The target is the tail terminator protein.

Target sequence: MSARHFIYGSMVEDSELLELVGELNPRIFAKKTMTSSKEIHPFIVYKLGNETLEVANEEWEASRQFFQIWVHDYHDSDTGDYETIDKVIERLRKIFYLKNSKEEGVWITNWVETSQDLNDDTLNTLFKYVRFQLIRRAQ

Starting nanobody, numbered sequentially along the chain: QVQLQESGGGLVQPGGSLRLSCAASGSISDYDLVGWYRQAPGKQREPVAISTRGGRTNYAEPVKGRFTISRDNAQNKVYLQMNSLKPEDTAVYYCWLRSDWDPGESWGQGTQVTVSS

Here is the predicted structure of the unmutated complex.
């Protein structure tokens, strides 16, 4: 199983996150969204970074890979501030707090950083991102 | 891409029950979400129920307690048990799968459910 399945799966299995981004059609995307639905606020985009060797010995290898999660929300609503975005980010930090998975070979996740308040003029959204790392058995 | 075929729709009286089935051409256990949507005449398609790969289920408020989603990973089928049906449940019901790849969705062709006296 891949790190991508681990990251997405961890998010959609969390009921509190789904309450924020859509319980029945969660707005969590690995690429840019093509949907024009405006009913669900906020939405999440995530992306994996380079996978690099962390440690190797004669029995196994472990890799390190950063992943970043952007949380967007429309800024023209009554809740068009960063409060909802911060709730989503706080939930993401709990989901990936020292998380492991034997099934996906993930040994641990660590929080790395949370961004300042940002704007996306192309999407007309407010956003922040949070960055994590994961360490997993490479094979 | 997995192909989906729904069955089990039909005409039923209020208070009756139906069980919808969705047959997939490939493994459904590889998908992060499976579910059902419906579209009533003149309305937008709306989600009804989902099941995650980990077994969590969520339901739209109007159907909670009356509808049950289930899956059979060995036979690659998804089911929707619909009990205590009401005229408001009249719609075309669509089977749906979603993976962690592109924000693409796989849809079935739909099956008509009509609840009428």
């Amino acid at each position: 199983m891949s790190a991508r399945h681990f990251i997405y799966g961890s998010m959609v299995e969390d009921s509190e996150l789904l309450e924020l981004v859509g319980e029945l059609n969660p707005r969590i995307f690995a690429k840019k969204t093509m949907t024009s639905s405006k009913e669900i606020h906020p939405f999440i985009v995530y992306k994996l970074g380079n996978e690099t060797l962390e440690v190797a010995n004669e029995e196994w290898e472990a890799s390190r890979q950063f992943f970043q999660i952007w949380v967007h929300d429309y800024h023209d609503s009554d809740t068009g501030d960063y409060e909802t975005i911060d709730k989503v980010i706080e939930r993401l930090r709990k989901i990936f707090y020292l998380k492991n998975s034997k099934e996906e070979g993930v040994w641990i996740t660590n929080w790395v950083e949370t961004s300042q308040d940002l704007n996306d003029d192309t999407l007309n959204t407010l956003f922040k991102y949070v960055r994590f790392q994961l360490i997993r058995r490479a094979q | 891409q997995v192909q989906l075929q729904e069955s089990g729709g039909g005409l039923v009286q209020p208070g009756g029950s139906l069980r919808l089935s969705c047959a997939a051409s490939g493994s459904i256990s590889d998908y992060d979400l499976v579910g059902w949507y419906r579209q009533a005449p003149g309305k937008q398609r709306e989600p009804v129920a989902i099941s995650t790969r980990g077994g969590r289920t969520n339901y739209a408020e109007p159907v909670k307690g009356r509808f049950t989603i289930s899956r059979d990973n060995a036979q690659n089928k998804v089911y929707l048990q619909m009990n205590s049906l009401k005229p408001e449940d009249t719609a075309v019901y669509y089977c749906w799968l979603r993976s962690d790849w592109d924000p693409g969705e796989s849809w079935g062709q739909g099956t008509q459910v009509t609840v009428s006296s």

All structures and outcomes here are computed by structure prediction rather than measured, and real binding may differ.

We begin with D32E/I50F/G54N. In CDR1, D32 rests against target Y8, while in CDR2, I50 packs against target L24 and the G54 backbone hydrogen-bonds to target E13. On a quick pass, the prediction is that this hurts binding. The model cannot place the variant reliably, so we have no new contacts to read. All three side chains grow and crowding is plausible, but no single swap can be blamed. The starting design remains the running best.

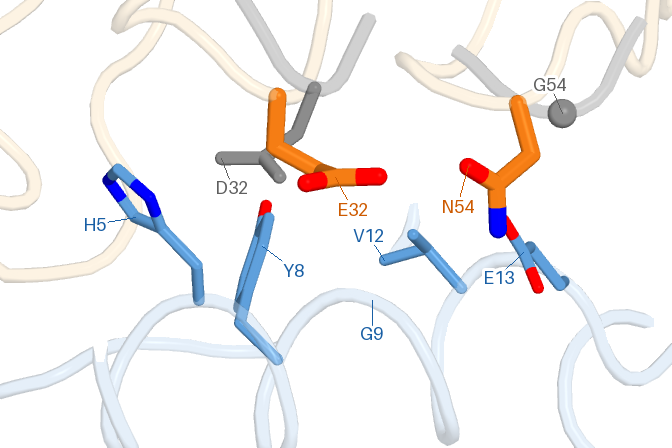
D32E and G54N near target H5, Y8, G9, V12 and E13, with old side chains gray, new ones orange and target residues blue. Throughout, dashed lines are the polar contacts of just the one model drawn; the description keeps to bonds found in a majority of the models.

Next is W101E, in CDR3, where the tryptophan only grazes target A30. For this variant, predicted binding persists essentially unchanged. The glutamate finds no lasting partner, and the large ring was apparently contributing little. We keep W101 for now.

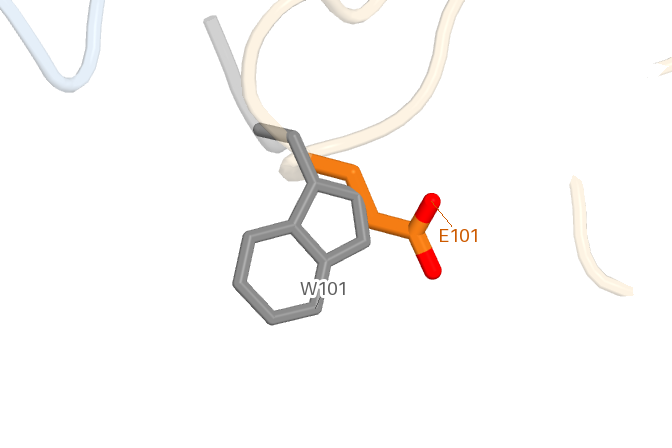
W101E, with no target residue close enough to draw.

I50R/G54N/R98H revisits the contacts with target L24 and E13 and also changes CDR3. There, R98 hydrogen-bonds to target Y8 and N25 and to the backbone of P26 and I28. Predicted affinity is badly compromised, and no dependable pose emerges. A charge beside a leucine could be costly, and histidine probably lacks the reach of arginine, but these effects cannot be separated. The swaps are dropped.

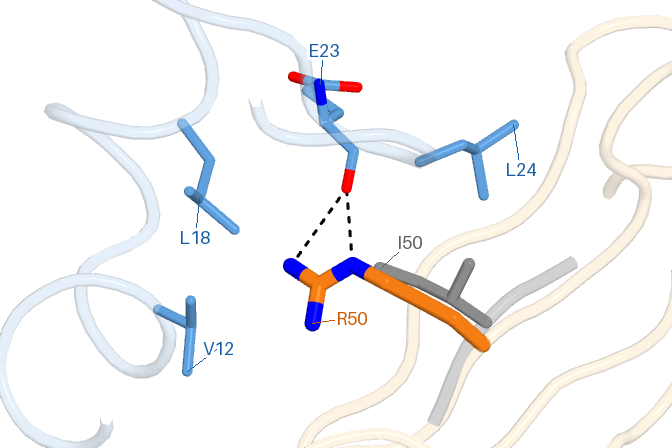
I50R with target V12, L18, E23 and L24.

D32H changes only the CDR1 aspartate that leans on target Y8. In this variant, the modelled association is much stronger than in the running best. The histidine hydrogen-bonds to the side chain and backbone of target H5 and packs against H5, Y8, G9 and V12. Nearby, binder R53 trades its hydrogen bond to target H5 for a backbone bond to target E13 and a salt bridge with target E103, and binder L33 loses touch with target V12. A flat, polar ring probably covers this helix face better than a small carboxylate can. This becomes the running best.

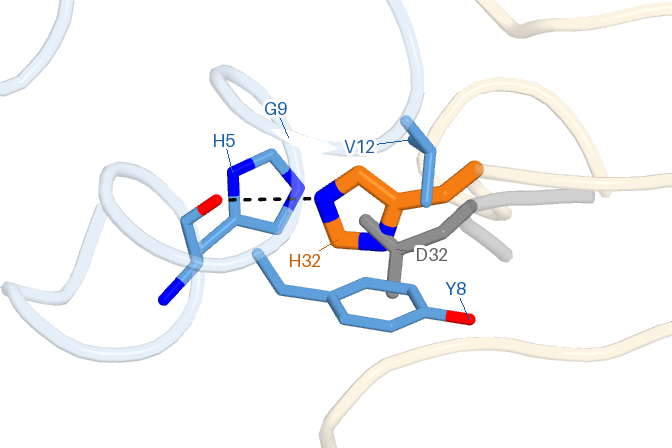
D32H with target H5, Y8, G9 and V12.

S99G/D100P/W101E rewrites a stretch of CDR3. S99 just brushes target Y8, D100 packs against target R4, H5 and Y8 and hydrogen-bonds to the H5 backbone, and W101 has no stable contact. What the combination does, in the prediction, is boost binding. P100 keeps the packing and makes a backbone hydrogen bond to target Y46, E101 forms a salt bridge with target R4, and binder L33 regains target V12. Glycine and proline may let the loop settle into a better-fitting turn. Since W101E was neutral alone in an earlier background, the salt bridge cannot simply take the credit. All three swaps are carried forward.

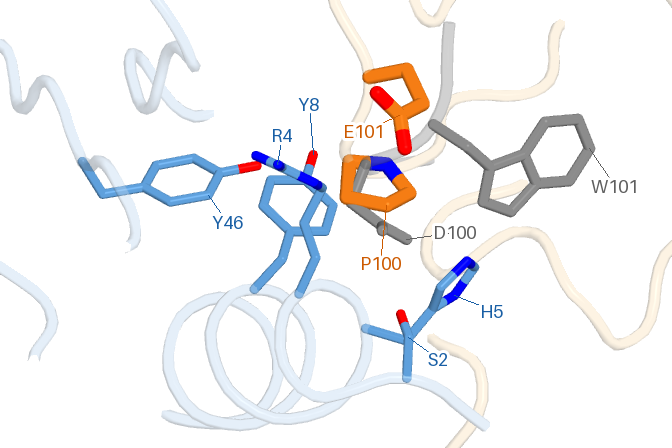
D100P and W101E with target S2, R4, H5, Y8 and Y46.

The next step is I50F/G99V/P100W. I50 sits against target L24, G99 is marginally in touch with target Y8, and P100 lies on target R4, H5 and Y8. All told, the variant is predicted to bind far more weakly. The new side chains meet much the same partners, but the bond to target Y46 disappears. Binder Y37 and W96 also lose target N25, and binder R98 loses its bond to target Y8. The added bulk may displace the nanobody enough to loosen neighbouring contacts. None of this is kept.

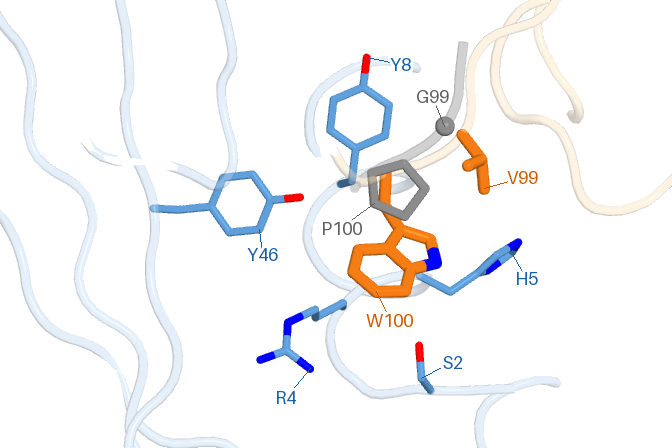
P100W and G99V with target S2, R4, H5, Y8 and Y46.

I50L/R98K/D102P alters the isoleucine against target L24, the arginine bonded to target Y8, N25, P26 and I28, and an aspartate that now only skims target A30 and K31. At first look, this seems to help predicted binding. L50 still packs against L24, K98 retains only the bond to the I28 backbone, and P102 lightly touches target R4 and H5. Fresh packing appears between binder D30 and target H5, binder Y37 and target N25, and binder E101 and target A30. Better overall seating may outweigh the lost hydrogen bonds, though the responsible swap is unknown. This is the new running best.

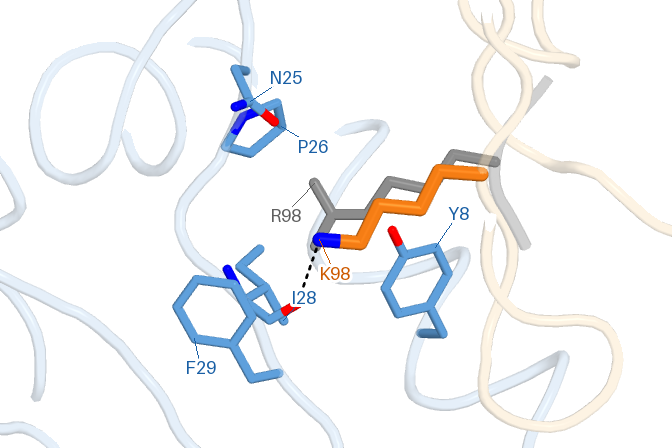
R98K with target Y8, N25, P26, I28 and F29.

Now take G54E/N58G/E101G. The G54 backbone bonds to target E13, N58 packs against target E23 and hydrogen-bonds to its backbone, and E101 rests on target A30. For this variant, computed binding deteriorates sharply. E54 preserves the backbone bond but brings its negative charge close to E13, while the glycines give up the E23 and A30 contacts. Repulsion and lost contact could both contribute. We stay with the running best.

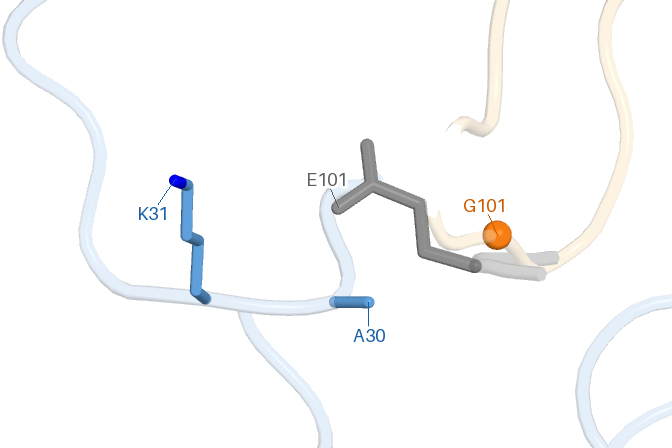
E101G with target A30 and K31.

L33W replaces the CDR1 leucine that lies against target V12 and P26. Predicted affinity here is severely compromised. The tryptophan actually reaches more of the target, hydrogen-bonding to Y8 and packing against Y8, V12, L18 and P26. However, binder Y37 comes away from target N25, and binder D30 from target H5. The ring probably wins its own contacts by propping the surrounding interface apart, and L33 stays.

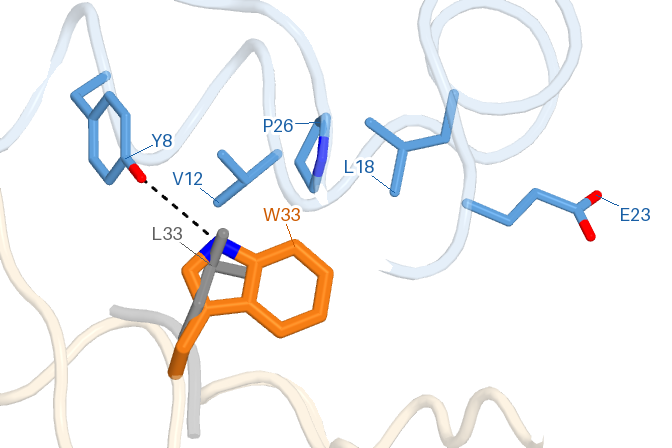
L33W with target Y8, V12, L18, E23 and P26.

L33Y puts a different aromatic in place of that leucine on target V12 and P26. In this variant, the predicted association is much weaker than in the running best. Tyrosine keeps both partners, but binder Y37 again loses target N25, and binder R56 stops packing against target S15. The shared loss at N25 suggests that this site has too little room for an aromatic ring. Leucine is retained.

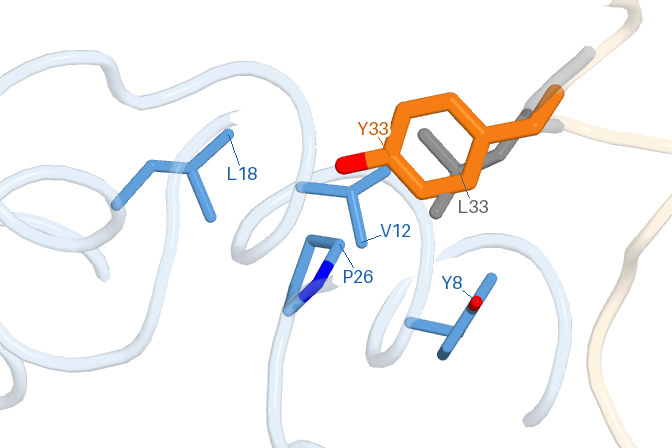
L33Y with target Y8, V12, L18 and P26.

In L50F/R53Q/E101R, the outgoing residues are the leucine against target L24, the arginine whose backbone bonds to target E13, and the glutamate on target A30. The computed effect is to reduce binding greatly, leaving no trustworthy pose. R101 might be repelled by the nearby target R4 and K31. Phenylalanine at 50 has also appeared only in poorer variants, though always with other swaps. The running best stands.

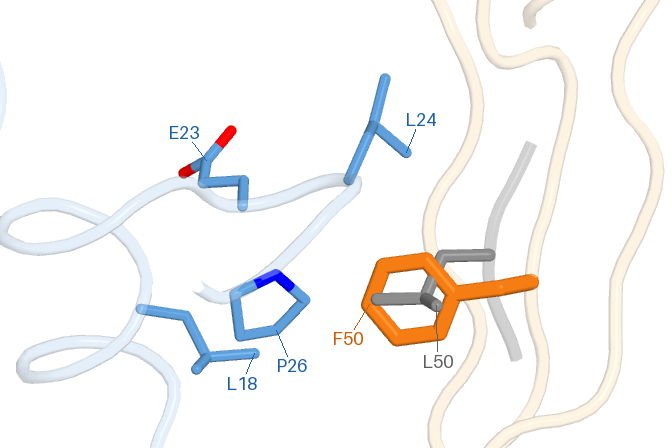
L50F with target L18, E23, L24 and P26.

R56N shortens a CDR2 residue that hydrogen-bonds to the backbone of target V12 and packs against target S15. Overall, the variant is expected to bind about as well as the running best. The asparagine bonds to the backbone of target E13 instead. One backbone bond seems to substitute for another, with little need for the positive charge. With no clear gain, R56 remains.

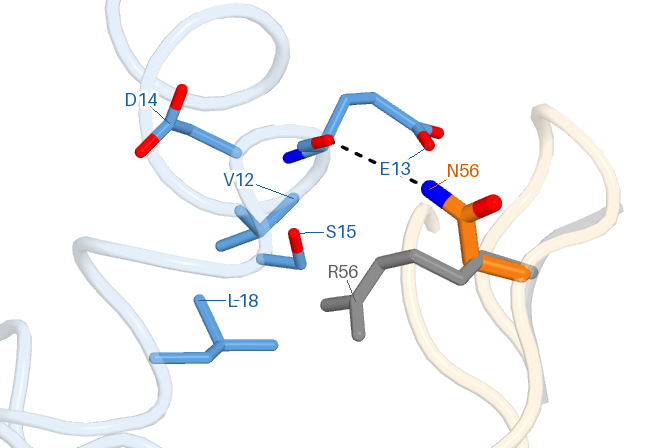
R56N with target V12, E13, D14, S15 and L18.

W96Q removes the ring at the base of CDR3 that packs against target N25. On a quick reading of the prediction, this seems binding-neutral. Glutamine makes no persistent target contact, so the tryptophan's packing looks dispensable, perhaps because binder Y37 also engages N25. The swap is not taken up.

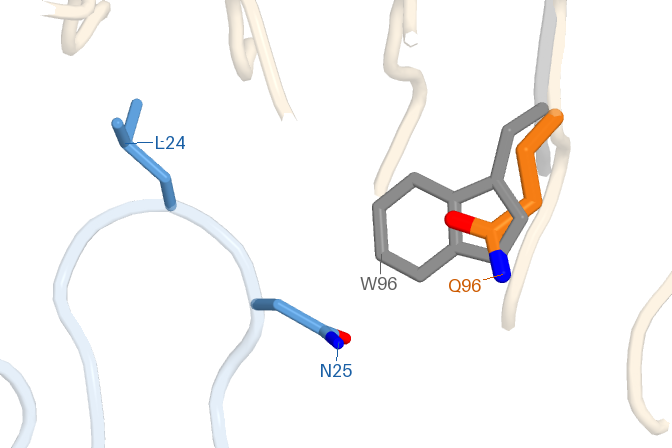
W96Q with target L24 and N25.

R53K/W96L/P100M changes the arginine whose backbone meets target E13, the tryptophan on target N25, and the proline on target R4, H5 and Y8. For this variant, modelled binding deteriorates greatly. K53 keeps the backbone bond and forms a salt bridge with target E103, but neither L96 nor M100 holds a steady contact. Binder T52 and E101 lose their packing, and binder D30 comes near the like charge of target E103. Because W96Q was tolerated, losing the proline is my main suspect, though it is not isolated. These swaps are discarded.

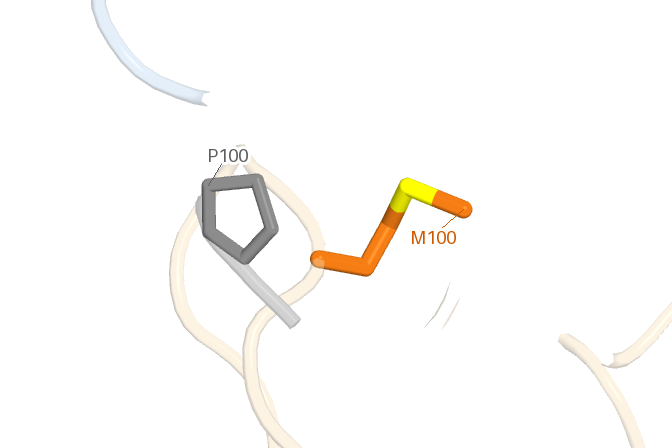
P100M, with the old binder laid onto the new pose and no target residue close enough to draw.

Then comes T52G/R56K/G99A. T52 both hydrogen-bonds to and packs against target E13, R56 contacts target V12 and S15, and G99 grazes target Y8. Affinity is predicted to be heavily compromised, and the model settles on no reliable complex. Position 56 has already accepted asparagine, so the missing threonine side chain or a less flexible turn at 99 seems the likelier cause. The running best is unchanged.

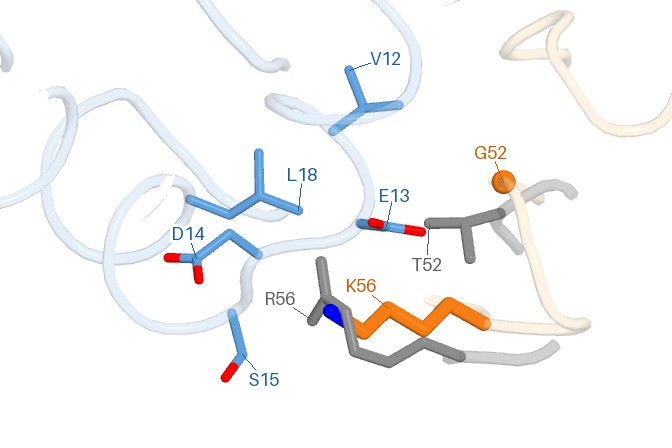
R56K and T52G with target V12, E13, D14, S15 and L18.

L33V/T52N/P100H replaces the leucine on target V12 and P26, the threonine on target E13, and the proline on target R4, H5 and Y8. In this variant, the computed association is far weaker than in the running best. With the pose uncertain, contacts cannot explain the result, although disturbing three well-engaged positions together may be too much. The variant is set aside.

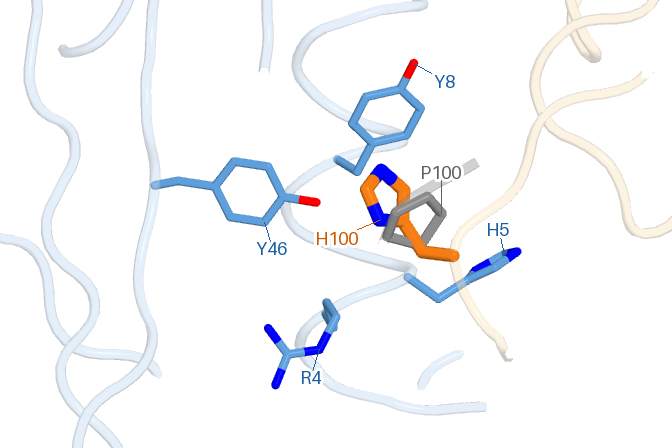
P100H with target R4, H5, Y8 and Y46.

The best design overall carries D32H, S99G/D100P/W101E and I50L/R98K/D102P. Its modelled interface is confident, and it is predicted to bind much better than the starting nanobody.

Final sequence: QVQLQESGGGLVQPGGSLRLSCAASGSISDYHLVGWYRQAPGKQREPVALSTRGGRTNYAEPVKGRFTISRDNAQNKVYLQMNSLKPEDTAVYYCWLKGPEPPGESWGQGTQVTVSS

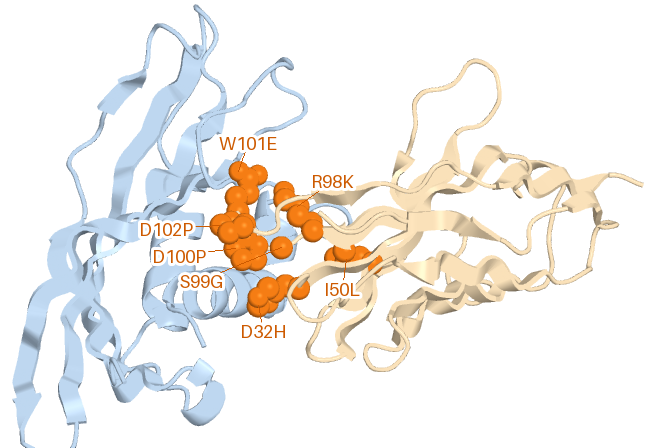
The whole final complex, with the target pale blue, the binder pale orange and side chains that differ from the start as orange spheres.

The predictions favor a close, compact fit to the target's N-terminal helix and the loop from E23 to A30. The clearest gain is histidine at binder 32, a polar ring that covers target H5, Y8 and G9. Beside it, binder 33 suits leucine against target V12 and P26. With support only from combined swaps, the predictions also favor binder G99 and P100 beside target R4, H5 and Y8, leucine at 50 against target L24, lysine at 98 reaching the target I28 backbone, and proline at 102.

Polar contacts complete the modelled interface. Binder T52 and the backbone of 53 and 54 hold target E13, binder N58 bonds to the target E23 backbone, and binder Y37 engages target N25. Binder 56, 96 and, in the starting design, 101 each tolerate a quite different polar side chain. The predictions argue most directly against aromatics at 33, and more tentatively against bulk at 50, 99 and 100, removing T52, or placing an acid at 54 beside target E13. A larger side chain that gains contacts of its own is a poor trade when it costs those of its neighbours.